Scientist: The target is a bacterial family 2 glycosyltransferase, possibly just one domain, and the binder is a 66-residue minibinder.

Target sequence: MALVDILIPTYGRKTGLAVVLTSLFGQTFSDFNVIVSDQTKEGETYLESIEIQTLAQALRWQGHEVTLHRHLPRRGLAEQRQFLLEQSSAPYVHYLDDDVLLDPSALHAC

Starting binder: MKRRFGFVMIDKDGIGQILLLEIDEDEEEVETKFFSEPLSVDDPEFQELLDKALEEADSVSVIVQN

Here is the predicted structure of the unmutated complex.
Amino acid sequence: MALVDILIPTYGRKTGLAVVLTSLFGQTFSDFNVIVSDQTKEGETYLESIEIQTLAQALRWQGHEVTLHRHLPRRGLAEQRQFLLEQSSAPYVHYLDDDVLLDPSALHAC
Amino acid sequence: MKRRFGFVMIDKDGIGQILLLEIDEDEEEVETKFFSEPLSVDDPEFQELLDKALEEADSVSVIVQN
């Protein structure tokens, strides 16, 4: 269990997810795990792609748990964020949208 | 716009892999430019691939297994 769970909703934007995951390697705060929820339609999902799987595995090598969920059917962002919160057992949570780059110190402010 | 991200992943035994991703936000594509086999970091082939990644990537992250 980490101090913070990073909660990442994603929908149809593989590039956005890749960028968000990449930004986590530059963080100076390290006591976090990652939970991703994808509502991309069946057959169009990218969670199993080599790129996303490798990024997830690299985060695991740094000592983070990374969990990738396909959460269907899509019921909208608010429901997706609630689903993500329900998966978390950390004392604190931090939502990242899949189009946001974090500066190196962003997680310290949590 | 295309950006290239290099990832140098090294395990506890000194075995490394190198991944070079290209992310094109305009075309909404992610492409693996190369992904090496596991190699000892002392292997000359690993050093050649590292040099290639350093030349081609816009940024490189080094990930060492805890």
């Amino acid at each position: 269990m980490a101090l913070v769970d990073i909660l990442i909703p994603t929908y149809g934007r593989k590039t956005g997810l890749a960028v968000v995951l990449t930004s986590l390697f530059g963080q100076t705060f390290s006591d976090f795990n990652v939970i991703v929820s994808d509502q991309t339609k069946e057959g169009e999902t990218y969670l199993e792609s080599i790129e996303i799987q490798t990024l997830a595995q690299a985060l695991r090598w740094q000592g983070h748990e990374v969990t990738l969920h396909r959460h269907l059917p899509r019921r909208g962002l608010a429901e997706q964020r609630q689903f993500l919160l329900e998966q978390s057992s950390a004392p604190y949570v931090h939502y990242l949208d899949d189009d946001v780059l974090l500066d190196p110190s962003a997680l310290h402010a949590c | 716009m295309k950006r290239r991200f290099g990832f140098v992943m090294i395990d506890k035994d000194g075995i490394g892999q190198i991944l070079l991703l290209e992310i094109d936000e305009d075309e909404e594509e992610v492409e693996t430019k190369f992904f090496s086999e596991p190699l000892s970091v002392d292997d000359p082939e690993f050093q050649e691939l590292l040099d290639k990644a350093l030349e081609e990537a816009d940024s490189v992250s080094v990930i060492v297994q805890n």

Where do they meet?

Colleague: The binder's strands lie against a mostly helical site, spanning target R13 to F25 and I50 to Q62. Every structure and outcome here is computed, and none is measured.

Scientist: Up, down or flat: how does F7Y+L21E affect binding?

Colleague: Sharply down, by prediction, with no reliable pose. Binder F7, on strand 1, packs against target T22, F25 and L55; L21, on strand 2, meets target E51 and L55. A hydroxyl may suit that greasy patch poorly, and glutamate could repel E51, but their effects can't be separated.

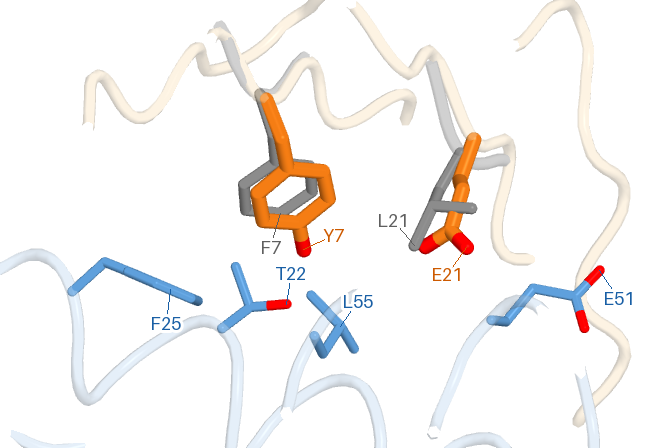
F7Y+L21E overlaid on the earlier pose near target T22, F25, E51 and L55, with old side chains gray, new ones orange and target residues blue. Throughout, dashed lines are the polar contacts of just the one model drawn; only those that persist from model to model count as bonds in the text.

Scientist: True or false: M9T would cost some binding.

Colleague: True, a large loss is predicted. Binder M9, on strand 1, lies against target T54, A58 and W61. The variant has no dependable pose; threonine is probably too short and polar to replace it.

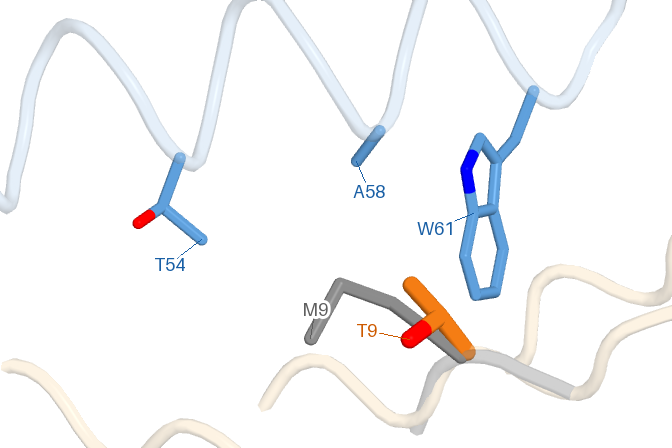
M9T overlaid on the earlier pose, with target T54, A58 and W61.

Scientist: Is L21V+E28H worth it?

Colleague: Probably not; predicted binding falls steeply, and the pose is uncertain. Valine shortens the side chain facing target E51 and L55, while histidine removes the charge behind binder E28's salt bridge to target R13. Either could matter.

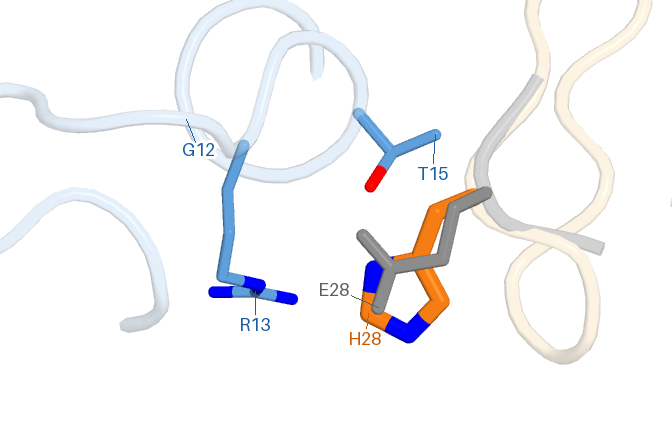
E28H overlaid on the earlier pose, with target G12, R13 and T15.

Scientist: Is D11N+I23Q stronger or weaker than the running best?

Colleague: Much weaker in the prediction, with no settled pose. Binder D11 rests on target W61, and I23, on strand 2, covers target T15, A18 and V19. An amide may be unwelcome on that largely nonpolar surface, though D11N could contribute.

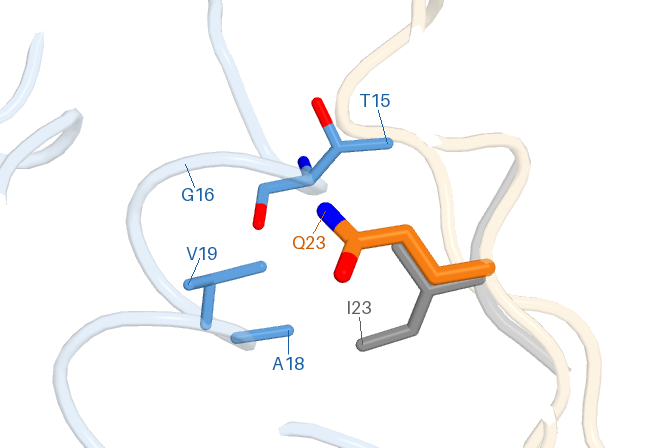
I23Q overlaid on the earlier pose, with target T15, G16, A18 and V19.

Scientist: Would I10M+E29W leave binding unaffected?

Colleague: No, it is expected to drop, and the pose becomes doubtful. Binder I10 only grazes target W61, as E29 does target T15, so these contacts don't explain the loss.

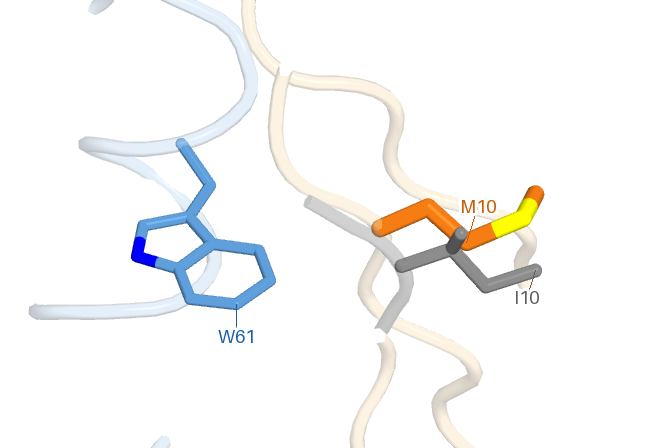
I10M beside target W61.

Scientist: Up, down or flat for F5P+V64Y?

Colleague: Up, by prediction, making this the running best. Proline keeps the binder loop against target T22, and position 64 still just brushes target W61. Binder E28 gains a hydrogen bond to target T15, while F35 loses target T54 and N66 loses its hydrogen bond to target Q62's backbone. Proline may stiffen the loop, but neither substitution can be credited alone.

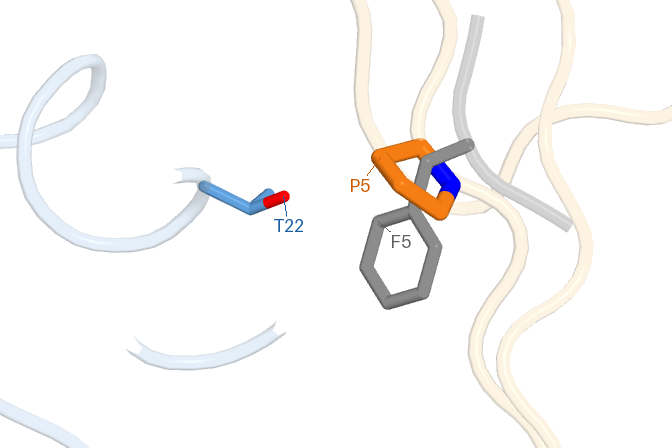
F5P beside target T22.

Scientist: True or false: adding E25D+I63L would cost binding.

Colleague: True, the predicted loss is large, and no clear pose emerges. Binder E25, in a loop, barely reaches target T15 and V19, whereas I63, on strand 4, nestles among target F25, A58, W61 and Q62. Leucine's different branching may fit badly there, though E25D isn't ruled out.

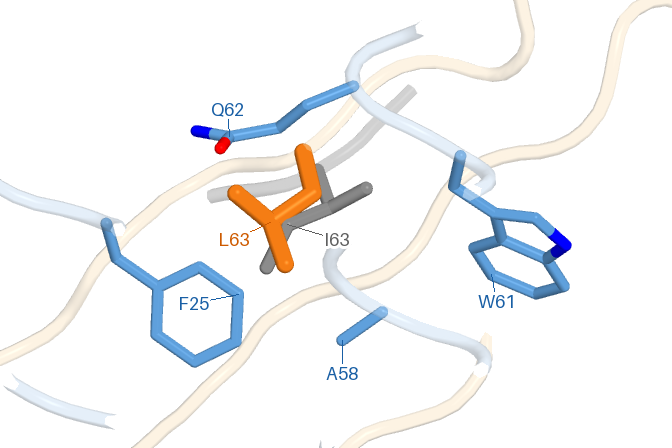
I63L with target F25, A58, W61 and Q62.

Scientist: Is V30Q worth making?

Colleague: Probably not; computed binding falls sharply, without a trustworthy pose. Binder V30, on strand 3, sits against target K14, T15 and E51. Those residues are polar, but their carbon portions may favor a compact, nonpolar neighbor.

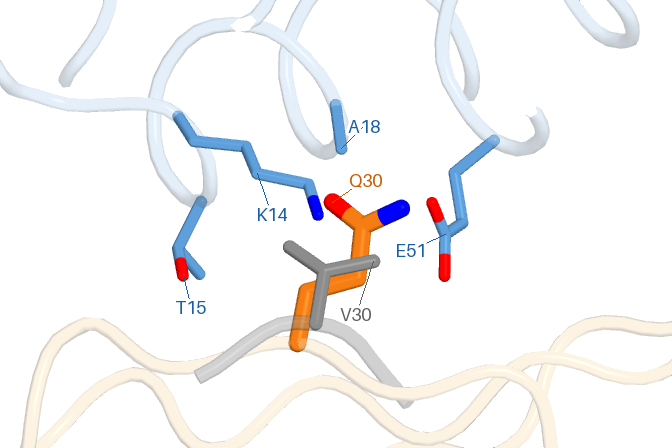
V30Q with target K14, T15, A18 and E51.

Scientist: Is Q65K stronger or weaker than the running best?

Colleague: Weaker, as modelled. Lysine, near the binder's C-terminus, still lies on target W61, but binder M9 loses target T54 and D11 loses W61. The longer, charged side chain may unsettle nearby packing.

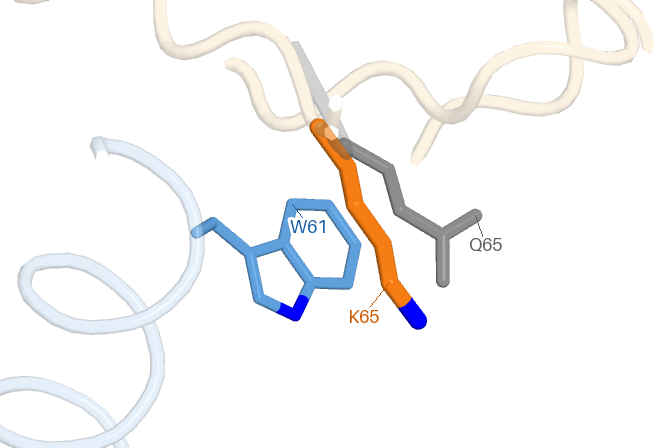
Q65K beside target W61.

Scientist: Is it true that V30N+N66I would leave binding unaffected?

Colleague: No, a steep drop is predicted, with the pose unresolved. Binder position 30 again offers an amide to target K14, T15 and E51, echoing V30Q. But the terminal N66, which hydrogen-bonds to target W61's backbone, also changes, so the cause is uncertain.

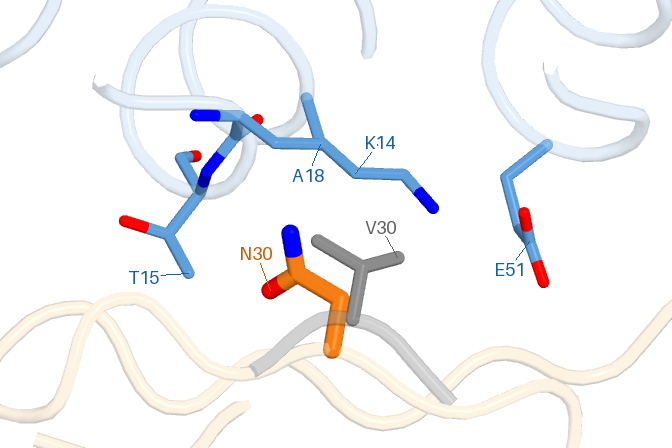
V30N overlaid on the earlier pose, with target K14, T15, A18 and E51.

Scientist: Does L21F send binding up, down or nowhere?

Colleague: Up, in the prediction, and it becomes the running best. Phenylalanine keeps target E51 and L55 and also reaches T54, although binder F7 loses target T22, and M9 and L19 lose T54. A larger hydrophobic side chain seems to fill this space better, consistent with the losses in designs carrying glutamate or valine here.

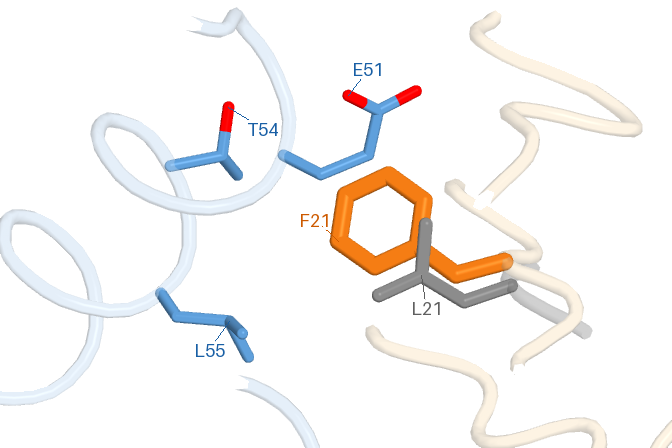
L21F with target E51, T54 and L55.

Scientist: True or false: D24Q+E25Q would cost binding.

Colleague: True, a loss is expected. Binder position 24 skims target T15 either way. In the running best, binder E25 forms a salt bridge with target R13; glutamine rests on target V19 instead. Losing that charge pair is plausible as a cause, but both substitutions remove an acid.

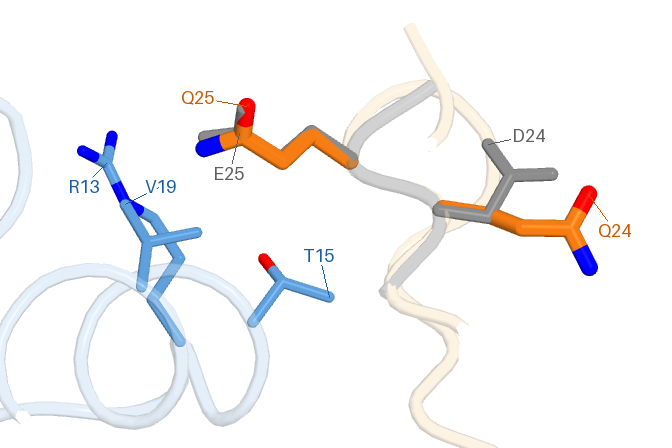
D24Q+E25Q with target R13, T15 and V19.

Scientist: What about I23H, is it worthwhile?

Colleague: Probably not; predicted binding drops heavily, leaving no credible pose. Histidine replaces the aliphatic side chain covering target T15, A18 and V19 with a polar ring. As the design with I23Q hinted, this patch appears to prefer a nonpolar partner.

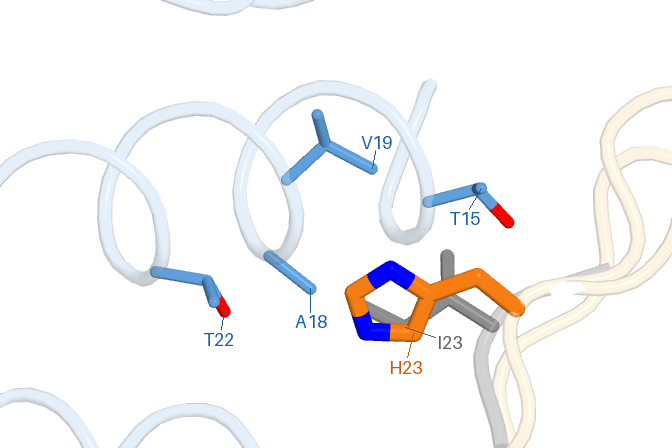
I23H with target T15, A18, V19 and T22.

Scientist: Is M9L+S61L stronger or weaker than the running best?

Colleague: Far weaker, by prediction, and its placement is unclear. Binder M9 now packs against target A58 and W61, while S61 hardly meets target F25. Given M9T, methionine's long, flexible chain may matter, though added bulk at binder position 61 could also hurt.

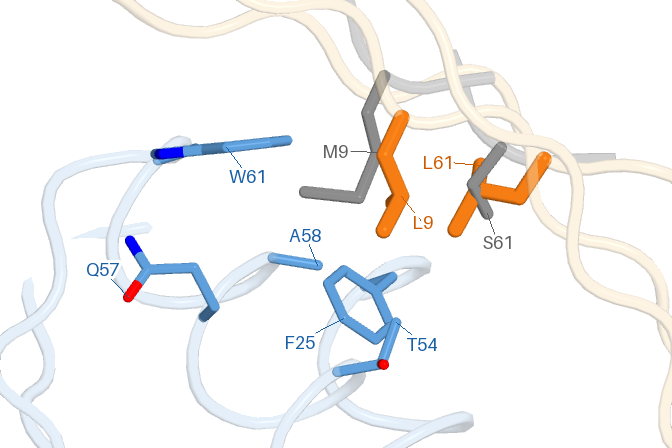
M9L+S61L with target F25, T54, Q57, A58 and W61.

Scientist: Would binding be unaffected by F35L?

Colleague: No, it is predicted to drop. Binder F35, on strand 3, leans on target I50, while leucine makes no lasting contact, probably for lack of reach. The salt bridge from binder E25 to target R13 also disappears.

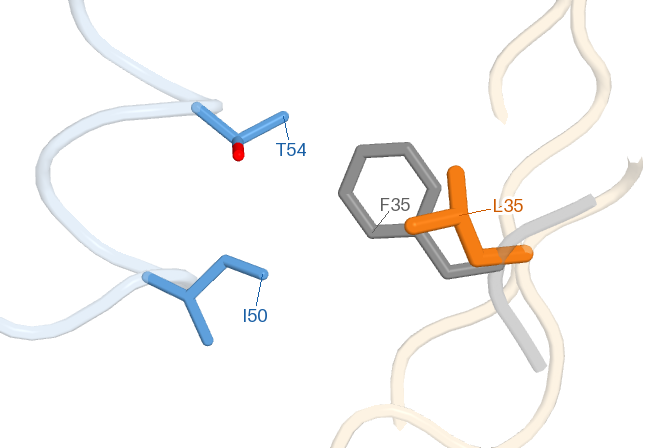
F35L with target I50 and T54.

Scientist: Up, down or flat with E29Q+Q65K?

Colleague: Far down, as computed. Binder position 29 still grazes target T15, and lysine still rests on target W61. Binder L19 regains target T54, but E25 loses its bridge to target R13. Q65K was unfavorable earlier too, yet these small shifts don't explain so large a fall.

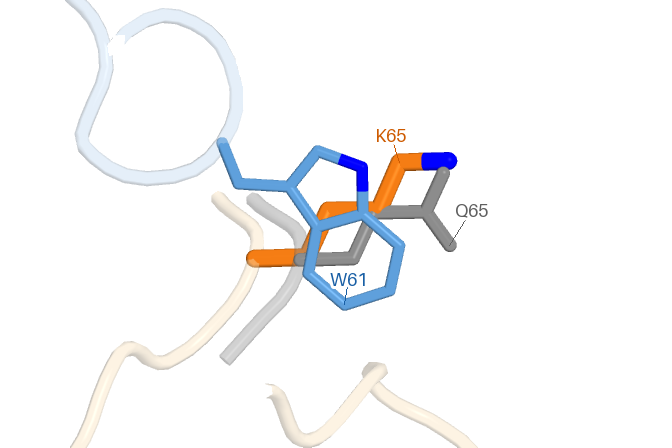
Q65K beside target W61.

Scientist: True or false: E31T+S59R would cost binding.

Colleague: False; a gain is predicted, so it becomes the running best. Binder position 31 only brushes target E51 either way, and position 59 has no stable contact. Elsewhere, binder M9 picks up target Q57 and L19 regains target T54, while F21 loses T54 and E25 loses target R13. Removing an acid near E51 might ease repulsion, and threonine suits strands, but the contacts don't settle which substitution helps.

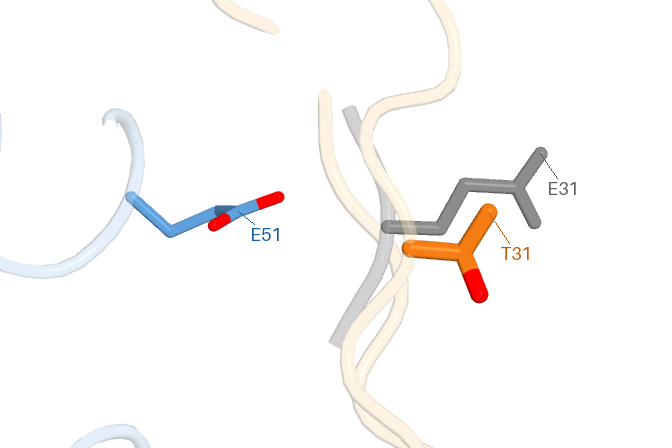
E31T beside target E51.

Scientist: Which design is best overall?

Colleague: That one, carrying F5P+L21F+E31T+S59R+V64Y. It is predicted to bind far better than the start, with a confidently modelled interface.

Final binder: MKRRPGFVMIDKDGIGQILLFEIDEDEEEVTTKFFSEPLSVDDPEFQELLDKALEEADRVSVIYQN

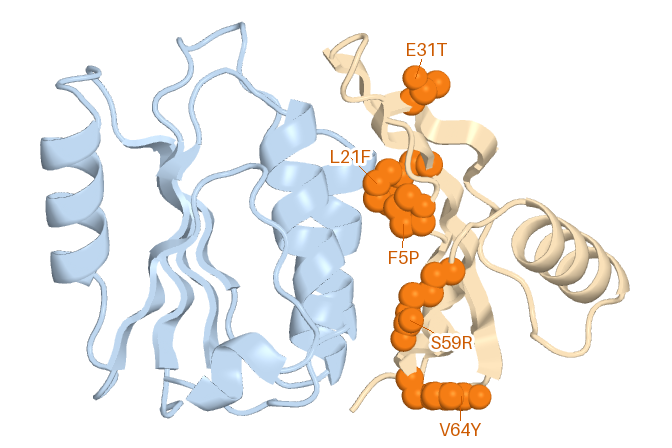
The final complex, with the target pale blue, the binder pale orange and side chains that differ from the start as orange spheres.

Scientist: So what does this target want from a binder?

Colleague: The predictions favor hydrophobic strand residues shaped to its helices. Single substitutions support methionine at binder position 9 against target A58 and W61, phenylalanine at 21 against E51 and L55, isoleucine at 23 over T15, A18 and V19, valine at 30 against K14, T15 and E51, and phenylalanine at 35 on I50. Binder F7 and I63 pack around target F25, though the evidence for keeping them comes from paired substitutions.

At the edges, the predictions favor glutamine over lysine at binder position 65, and the final model has hydrogen bonds from binder E28, T32 and N66 to target T15, E51 and W61, respectively. A salt bridge to target R13 appears dispensable, since that model lacks one. Above all, avoid making the central side chains polar or smaller.